Interviewer: The target is an ATP-dependent helicase from uncultured Alistipes sp.

Target sequence: MRLPTERYYEEEGRAELTPRDFGILMHRVFENAATTDEIYMAIEAMTQDGVLDEKEAPRLRELVEKALADPVTAEWFGGRWQVVRNENEIILPGSGTTRRPDRVMTDGERAVVVDYKFGDRETARHRKQIREYLRLLRQMGYTRTEGYLWYVRLGRTERVEEKED

Starting binder: QKVALNKENFRDLIFFFLDRYGGDFDKEEFSELLKNFDNFSQEEKEAVREFLLELFLAFMKKESEEFQ

Computed backbone of the complex, before any changes:
């Protein structure tokens, strides 16, 4: 037995990005981008390649603009870092293997790690992972270390301290 | 800026990363490098820190691959 009502309603109501589709598209946007300009270039490229529908592109651009309106996030993409390293693999929730930050940036004695959260739920495991990264970076000799959870859809950042208060 | 990487942390980080992933490296060459660490210029210490950063990123990438 087919489920035509389920398929029929999905076709009738399509036009909005699902939370899963949003996360996939945003990872694609950020995975190779070091700067704000490169983020917008990625959105344009994804539209030209057919990965991003022309109807979806304005929505995605608006979300990115909102997320980068915060001075904290704008600095991460401001183009002044000596080193920027982005991870281009999606870390699946619940795998128990999320030891990779999505972005690492260094400049002199400063090192910043960022983990992107495209939903609005956080876990203690992600904070513990970032604390471990901060400890390792400090051992390497970076004396100014910062760690963040970035809730991109919400436009919110949460700073993670190396030692829980 | 003076790089705040000391000899003991350099040694500990190398062994931490290699213990996790068992990379090929020349133990004798590393031993000589470690022996001379206190004589490194700041530029050489920066290069060592960048090398450690690449190990850090490789360590994290390899962990992800093993659990996929």
């Amino acid at each position: 037995m087919r489920l035509p009502t389920e398929r029929y309603y999905e076709e009738e109501g399509r036009a909005e990005l699902t939370p899963r589709d949003f996360g996939i598209l945003m990872h694609r946007v950020f995975e190779n981008a070091a700067t704000t300009d490169e983020i917008y270039m990625a959105i344009e490229a994804m539209t030209q390649d057919g990965v991003l529908d022309e109807k979806e592109a304005p929505r995605l651009r608006e979300l990115v603009e909102k997320a980068l309106a915060d001075p904290v996030t704008a600095e991460w993409f401001g183009g002044r870092w000596q080193v920027v390293r982005n991870e281009n693999e999606i870390i699946l929730p619940g795998s128990g293997t999320t030891r990779r930050p999505d972005r690492v940036m260094t400049d002199g004695e400063r090192a910043v790690v960022v983990d992107y959260k495209f939903g609005d739920r956080e876990t203690a495991r992600h904070r513990k992972q970032i604390r471990e990264y901060l400890r390792l970076l400090r051992q390497m000799g970076y004396t100014r270390t910062e760690g963040y959870l970035w809730y991109v859809r919400l436009g919110r950042t949460e700073r993670v301290e190396e030692k829980e208060d | 800026q003076k790089v705040a990487l000391n000899k003991e942390n350099f040694r500990d980080l190398i062994f931490f990363f290699l213990d996790r992933y068992g990379g090929d490296f020349d133990k004798e060459e590393f031993s000589e490098l470690l022996k001379n660490f206190d004589n490194f210029s700041q530029e050489e210490k920066e290069a060592v820190r960048e090398f450690l950063l690449e190990l850090f990123l490789a360590f994290m990438k390899k962990e992800s691959e093993e659990f996929q």

Designer: All structures and binding outcomes here are computed, not measured.

Interviewer: What do binder substitutions Ala4Gln, in the opening loop, and Arg49His, in helix 3, do?

Designer: Predicted affinity is lower. Arg49 hydrogen-bonds to the target backbone at Gly108 and Gly141 and salt-bridges Glu109. The shorter histidine trades these for a backbone bond to target Met140, a plausible cost, though Gln4 also loosens contact with target Gly141. The starting binder remains the incumbent, our best so far.

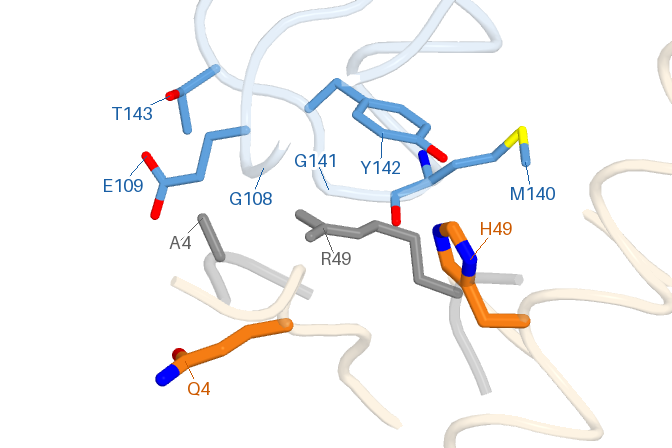
Arg49His and Ala4Gln near target Gly108, Glu109 and Gly141, with old side chains gray, new ones orange and target residues blue. Here and below, any dashes link polar atoms that lie close in one sampled model; only those that persist from model to model count as bonds in the text.

Interviewer: And Asp12Glu in helix 1, with Leu57Phe in helix 3?

Designer: Computed binding goes up, so both carry forward. The longer Glu12 reaches target Gln139 with a hydrogen bond, while Phe57 adds target Val83 to leucine's contacts with Arg85 and Val104. Either could explain the gain.

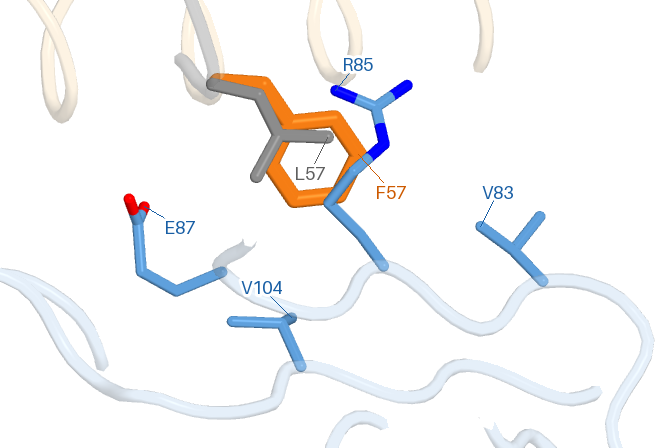
Leu57Phe beside target Val83, Arg85 and Val104.

Interviewer: What about Ala4Val with Phe17Met, in helix 1?

Designer: That is predicted to be severely damaging. Ala4 only grazes the target, while Phe17 rests against target Met140. The new design has no reliable placement, leaving the cause unclear.

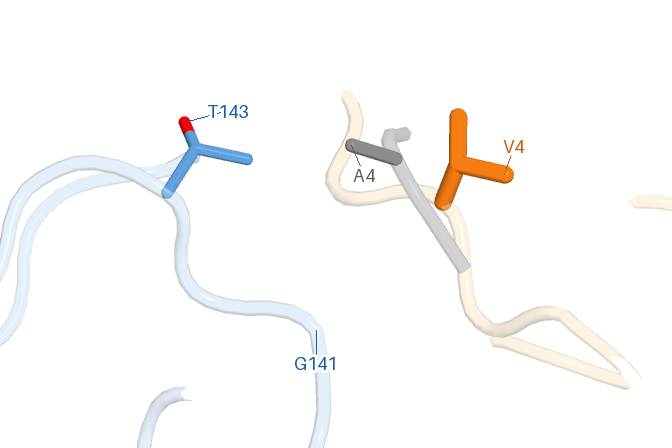
Ala4Val near target Gly141 and Thr143.

Interviewer: How do Leu53Met and Phe57Trp fare in helix 3?

Designer: Computed binding goes down. Met53 leaves target Val83 and Thr106 for Arg85, Val104, Met140 and Tyr142. Trp57 also leaves Val83, meeting the target's polar Asn86 and Asp102. The incumbent pair may fit that valine better.

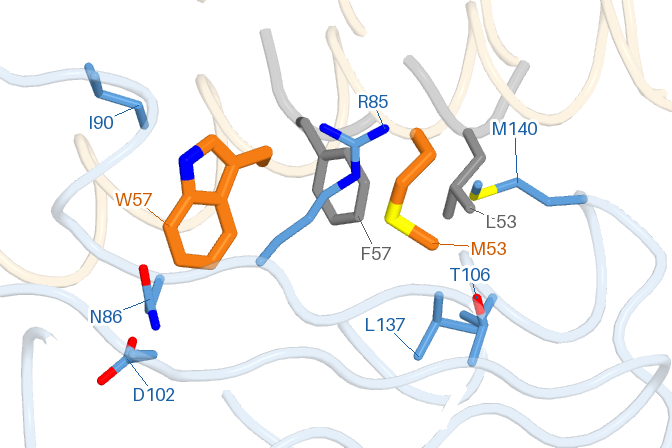
Phe57Trp and Leu53Met among target Arg85, Asn86, Thr106 and Met140.

Interviewer: And Leu13Ser in helix 1, with Lys61Asp in helix 3?

Designer: Predicted affinity is much lower. Asp61 turns lysine's packing on target Arg100 into a salt bridge, but the small Ser13 hardly reaches leucine's partners, target Gln139 and Met140. Binder Asn9 and Glu12 both lose hydrogen bonds to Gln139, which may contribute.

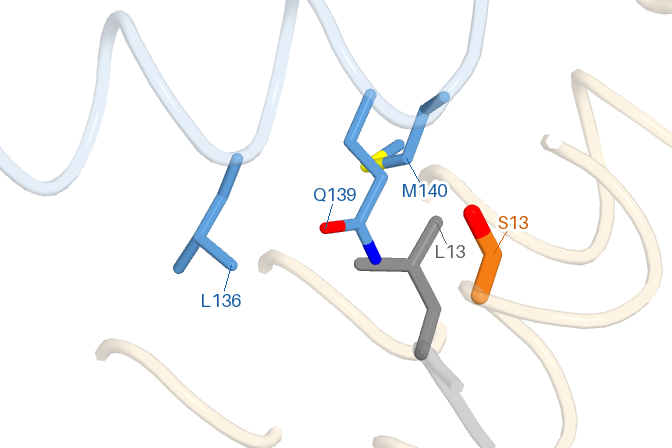
Leu13Ser beside target Gln139 and Met140.

Interviewer: What if Lys61Asp comes with Ala4His?

Designer: This pairing is predicted to be advantageous and becomes the incumbent. Where alanine made glancing contact, His4 hydrogen-bonds to target Glu109 and lies against Thr143. Asp61 salt-bridges target Arg85 and Arg100, perhaps offsetting repulsion from nearby Glu87. Neither earns sole credit.

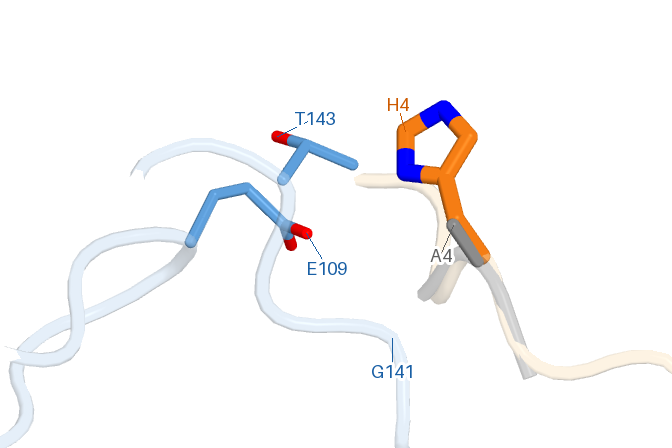
Ala4His beside target Glu109 and Thr143.

Interviewer: What happens with Glu12His and Arg49Tyr?

Designer: Computed binding goes down sharply, and no dependable complex emerges. The substitutions probably disturb Glu12's bond to target Gln139, Arg49's network around target Glu109, or both.

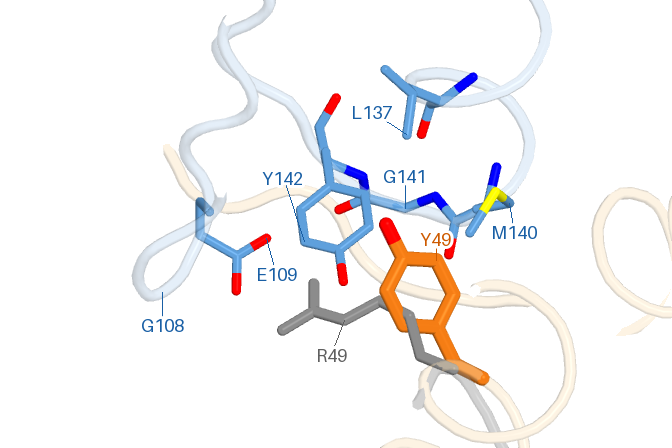
Arg49Tyr overlaid on the earlier pose, near target Gly108, Glu109 and Gly141.

Interviewer: And Tyr21Leu in helix 1, with Ser64Ala in helix 3?

Designer: Predicted affinity is higher, and both join the incumbent. Ala64 settles against target Arg100, which serine only brushed, and alanine generally favors helices. Position 21 has no steady target contact either way, but could matter through the fold.

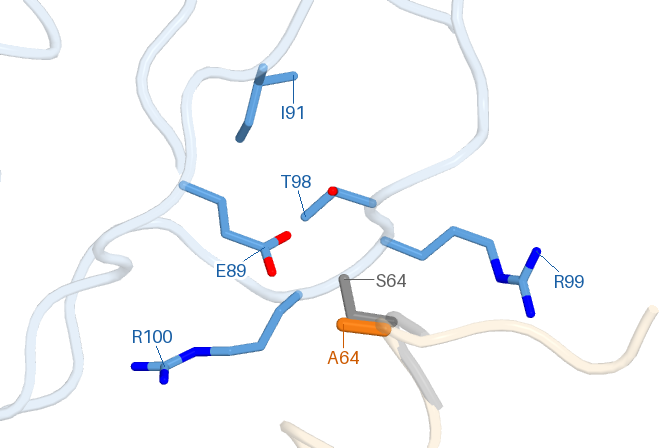
Ser64Ala near target Thr98, Arg99 and Arg100.

Interviewer: How about Asn9Gln, in helix 1, with Arg49Gln?

Designer: They are predicted to be damaging. Neutral Gln49 loses the salt bridge to target Glu109 and swaps arginine's backbone bonds for one to Met140. Binder positions 9 and 12 also stop hydrogen-bonding to target Gln139. Either loss could matter.

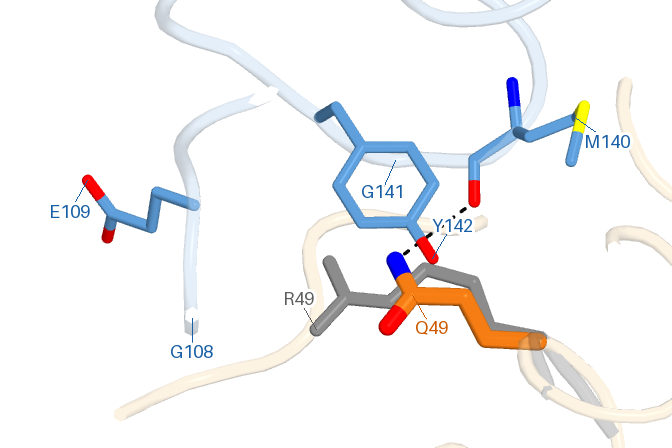
Arg49Gln near target Glu109, Met140 and Tyr142.

Interviewer: What of Phe59Tyr and Glu65Arg in helix 3?

Designer: The pair is predicted to be tolerated, and the incumbent stays. Tyr59 keeps the ring's contacts with target Tyr133 and Leu136 and adds a hydrogen bond to Glu132, without evident benefit. Position 65 goes from no steady contact to skimming target Glu89.

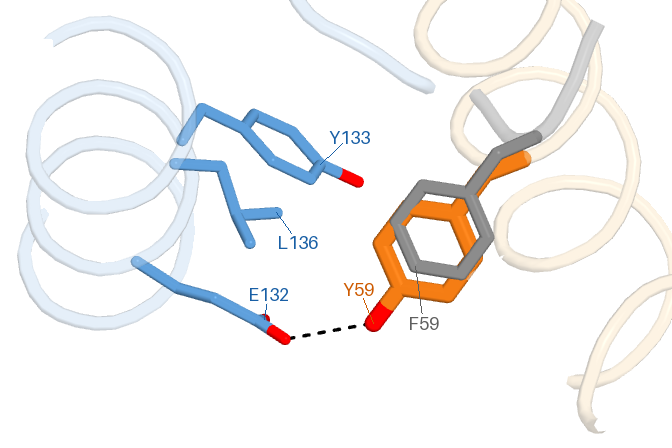
Phe59Tyr beside target Glu132, Tyr133 and Leu136.

Interviewer: And Leu13Gln with Phe17Asp?

Designer: Predicted affinity is far lower, with no trustworthy pose. In the incumbent, Leu13 covers target Gln139 and Met140, and Phe17 grazes target Leu136. Making both polar might disrupt the interface or the binder's own packing.

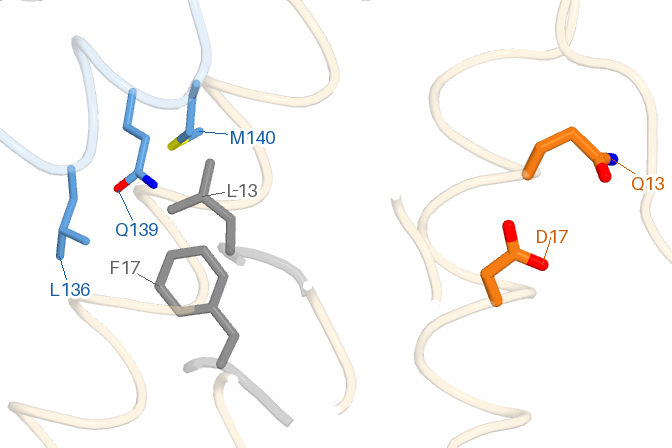
Leu13Gln and Phe17Asp overlaid on the earlier pose, near target Leu136, Gln139 and Met140.

Interviewer: What follows from His4Tyr and Leu52Tyr, in helix 3?

Designer: Computed binding drops steeply. His4's bond to target Glu109 and Leu52's fit against target Met140 are both at stake. Tyrosine may be too bulky, but the placement is too uncertain to tell.

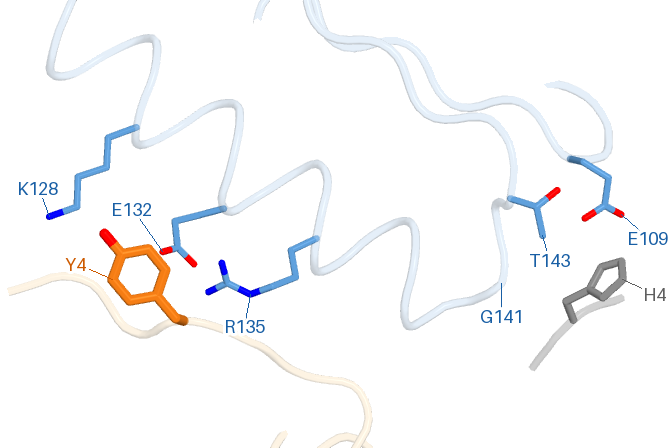
His4Tyr overlaid on the earlier pose, near target Glu109 and Thr143.

Interviewer: And Leu5Ala in the opening loop, with Phe56Trp in helix 3?

Designer: This design is predicted to be highly damaging, without a convincing pose. Incumbent Leu5 touches target Met140, while Phe56 nestles among target Tyr133, Leu136, Leu137 and Met140. Shrinking one and enlarging the other may spoil a close hydrophobic fit.

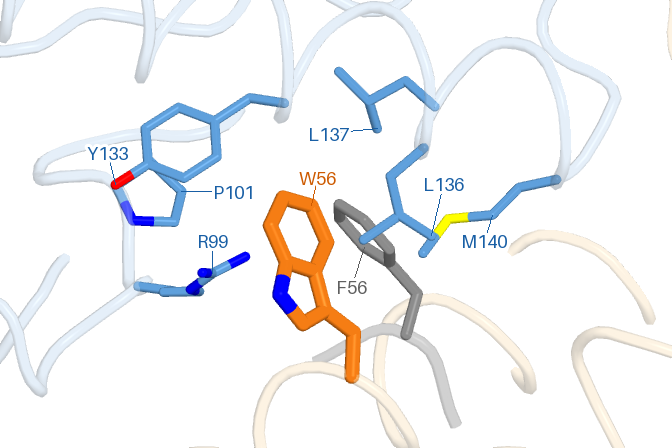
Phe56Trp among target Tyr133, Leu136, Leu137 and Met140.

Interviewer: What about Lys2Tyr and Glu66Asp, in the terminal loops?

Designer: Predicted affinity is about unchanged, so neither is kept. Position 2 still only brushes target Glu109, and position 66 still lacks steady contact. Binder His4 loses its bond to Glu109, suggesting that bond is dispensable.

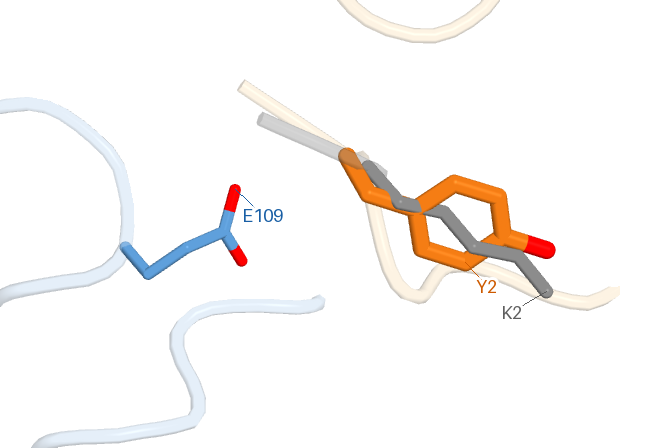
Lys2Tyr near target Glu109.

Interviewer: How does Phe57Trp do with Phe59Gln?

Designer: Computed binding goes down a long way. Trp57 again leaves target Val83, and Gln59 gives up the ring's packing against target Tyr133 and Leu136. Binder Leu53 and Phe56 also lose contacts, so poorer hydrophobic packing is a likely cause.

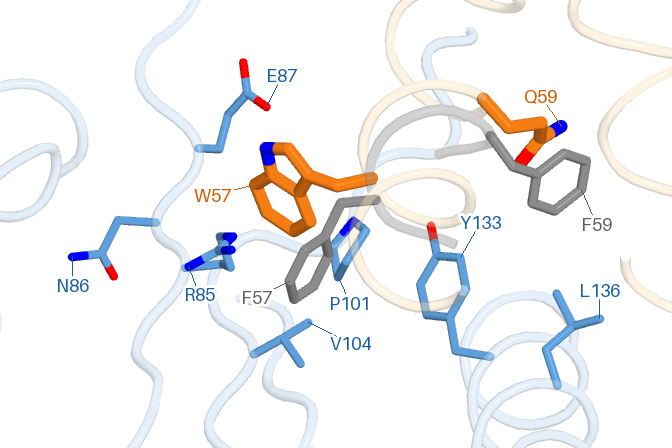
Phe57Trp and Phe59Gln near target Arg85, Val104, Tyr133 and Leu136.

Interviewer: And Asn9Met with Leu13Ser?

Designer: Together they are predicted to be tolerated, leaving the incumbent in place. Ser13 again scarcely reaches the target, and Met9 touches target Gln139 without asparagine's hydrogen bond. However, binder Glu12 keeps its bond this time, and Phe17 gains contact with target Met140, possibly compensating.

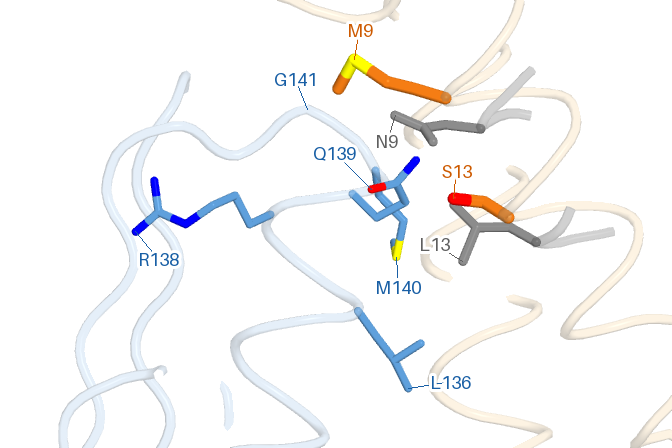
Asn9Met and Leu13Ser beside target Gln139 and Met140.

Interviewer: What do Glu12Lys and Met60Asn, in helix 3, do?

Designer: Predicted affinity is much lower. Met60 spans target Arg100, Pro101, Val104 and Tyr133, whereas the shorter, polar asparagine only grazes Arg100. Binder positions 9 and 12 lose their bonds to target Gln139, and the binder shifts. Either substitution could be responsible.

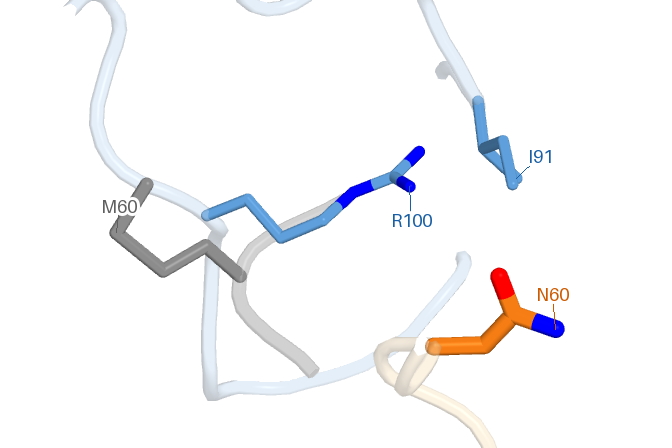
Met60Asn near target Ile91 and Arg100, with the old binder overlaid on the new pose.

Interviewer: Which design is best overall?

Designer: The one carrying Ala4His, Asp12Glu, Tyr21Leu, Leu57Phe, Lys61Asp and Ser64Ala. Its interface is confidently modelled, and its predicted affinity is far higher than the starting binder's.

Final sequence: QKVHLNKENFRELIFFFLDRLGGDFDKEEFSELLKNFDNFSQEEKEAVREFLLELFFAFMDKEAEEFQ

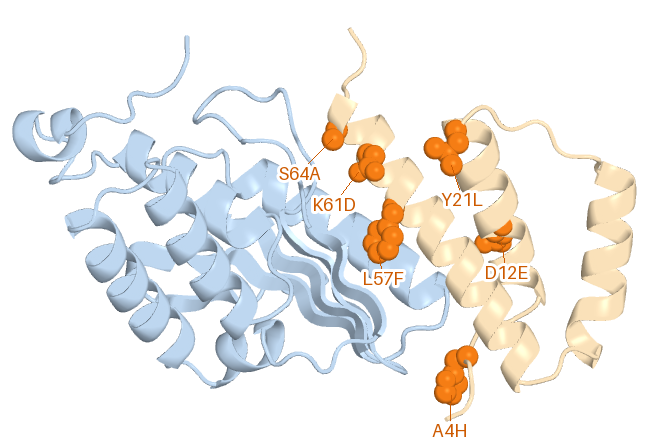
The final complex, with the target pale blue, the binder pale orange and side chains differing from the start as orange spheres.

Interviewer: What does this target want from a binder?

Designer: The predictions favor a hydrophobic face on helix 3: Leu53 and Phe57 over target Val83, and Phe56, Phe59 and Met60 around target Tyr133. Binder Leu5, Leu13 and Leu52 help surround target Met140.

Around that core, they favor arginine at 49 for target Glu109 and the nearby backbone, and hydrogen-bonding side chains at 9 and 12 for target Gln139. They also favor histidine at 4 together with aspartate at 61, which faces target Arg85 and Arg100, and a small alanine at 64.

They disfavor replacing Arg49, putting tryptophan at 56 or 57, and giving up hydrophobic packing at 59 or 60, while serine at 13 depends on context. Because substitutions come in pairs, each single-position preference remains an inference.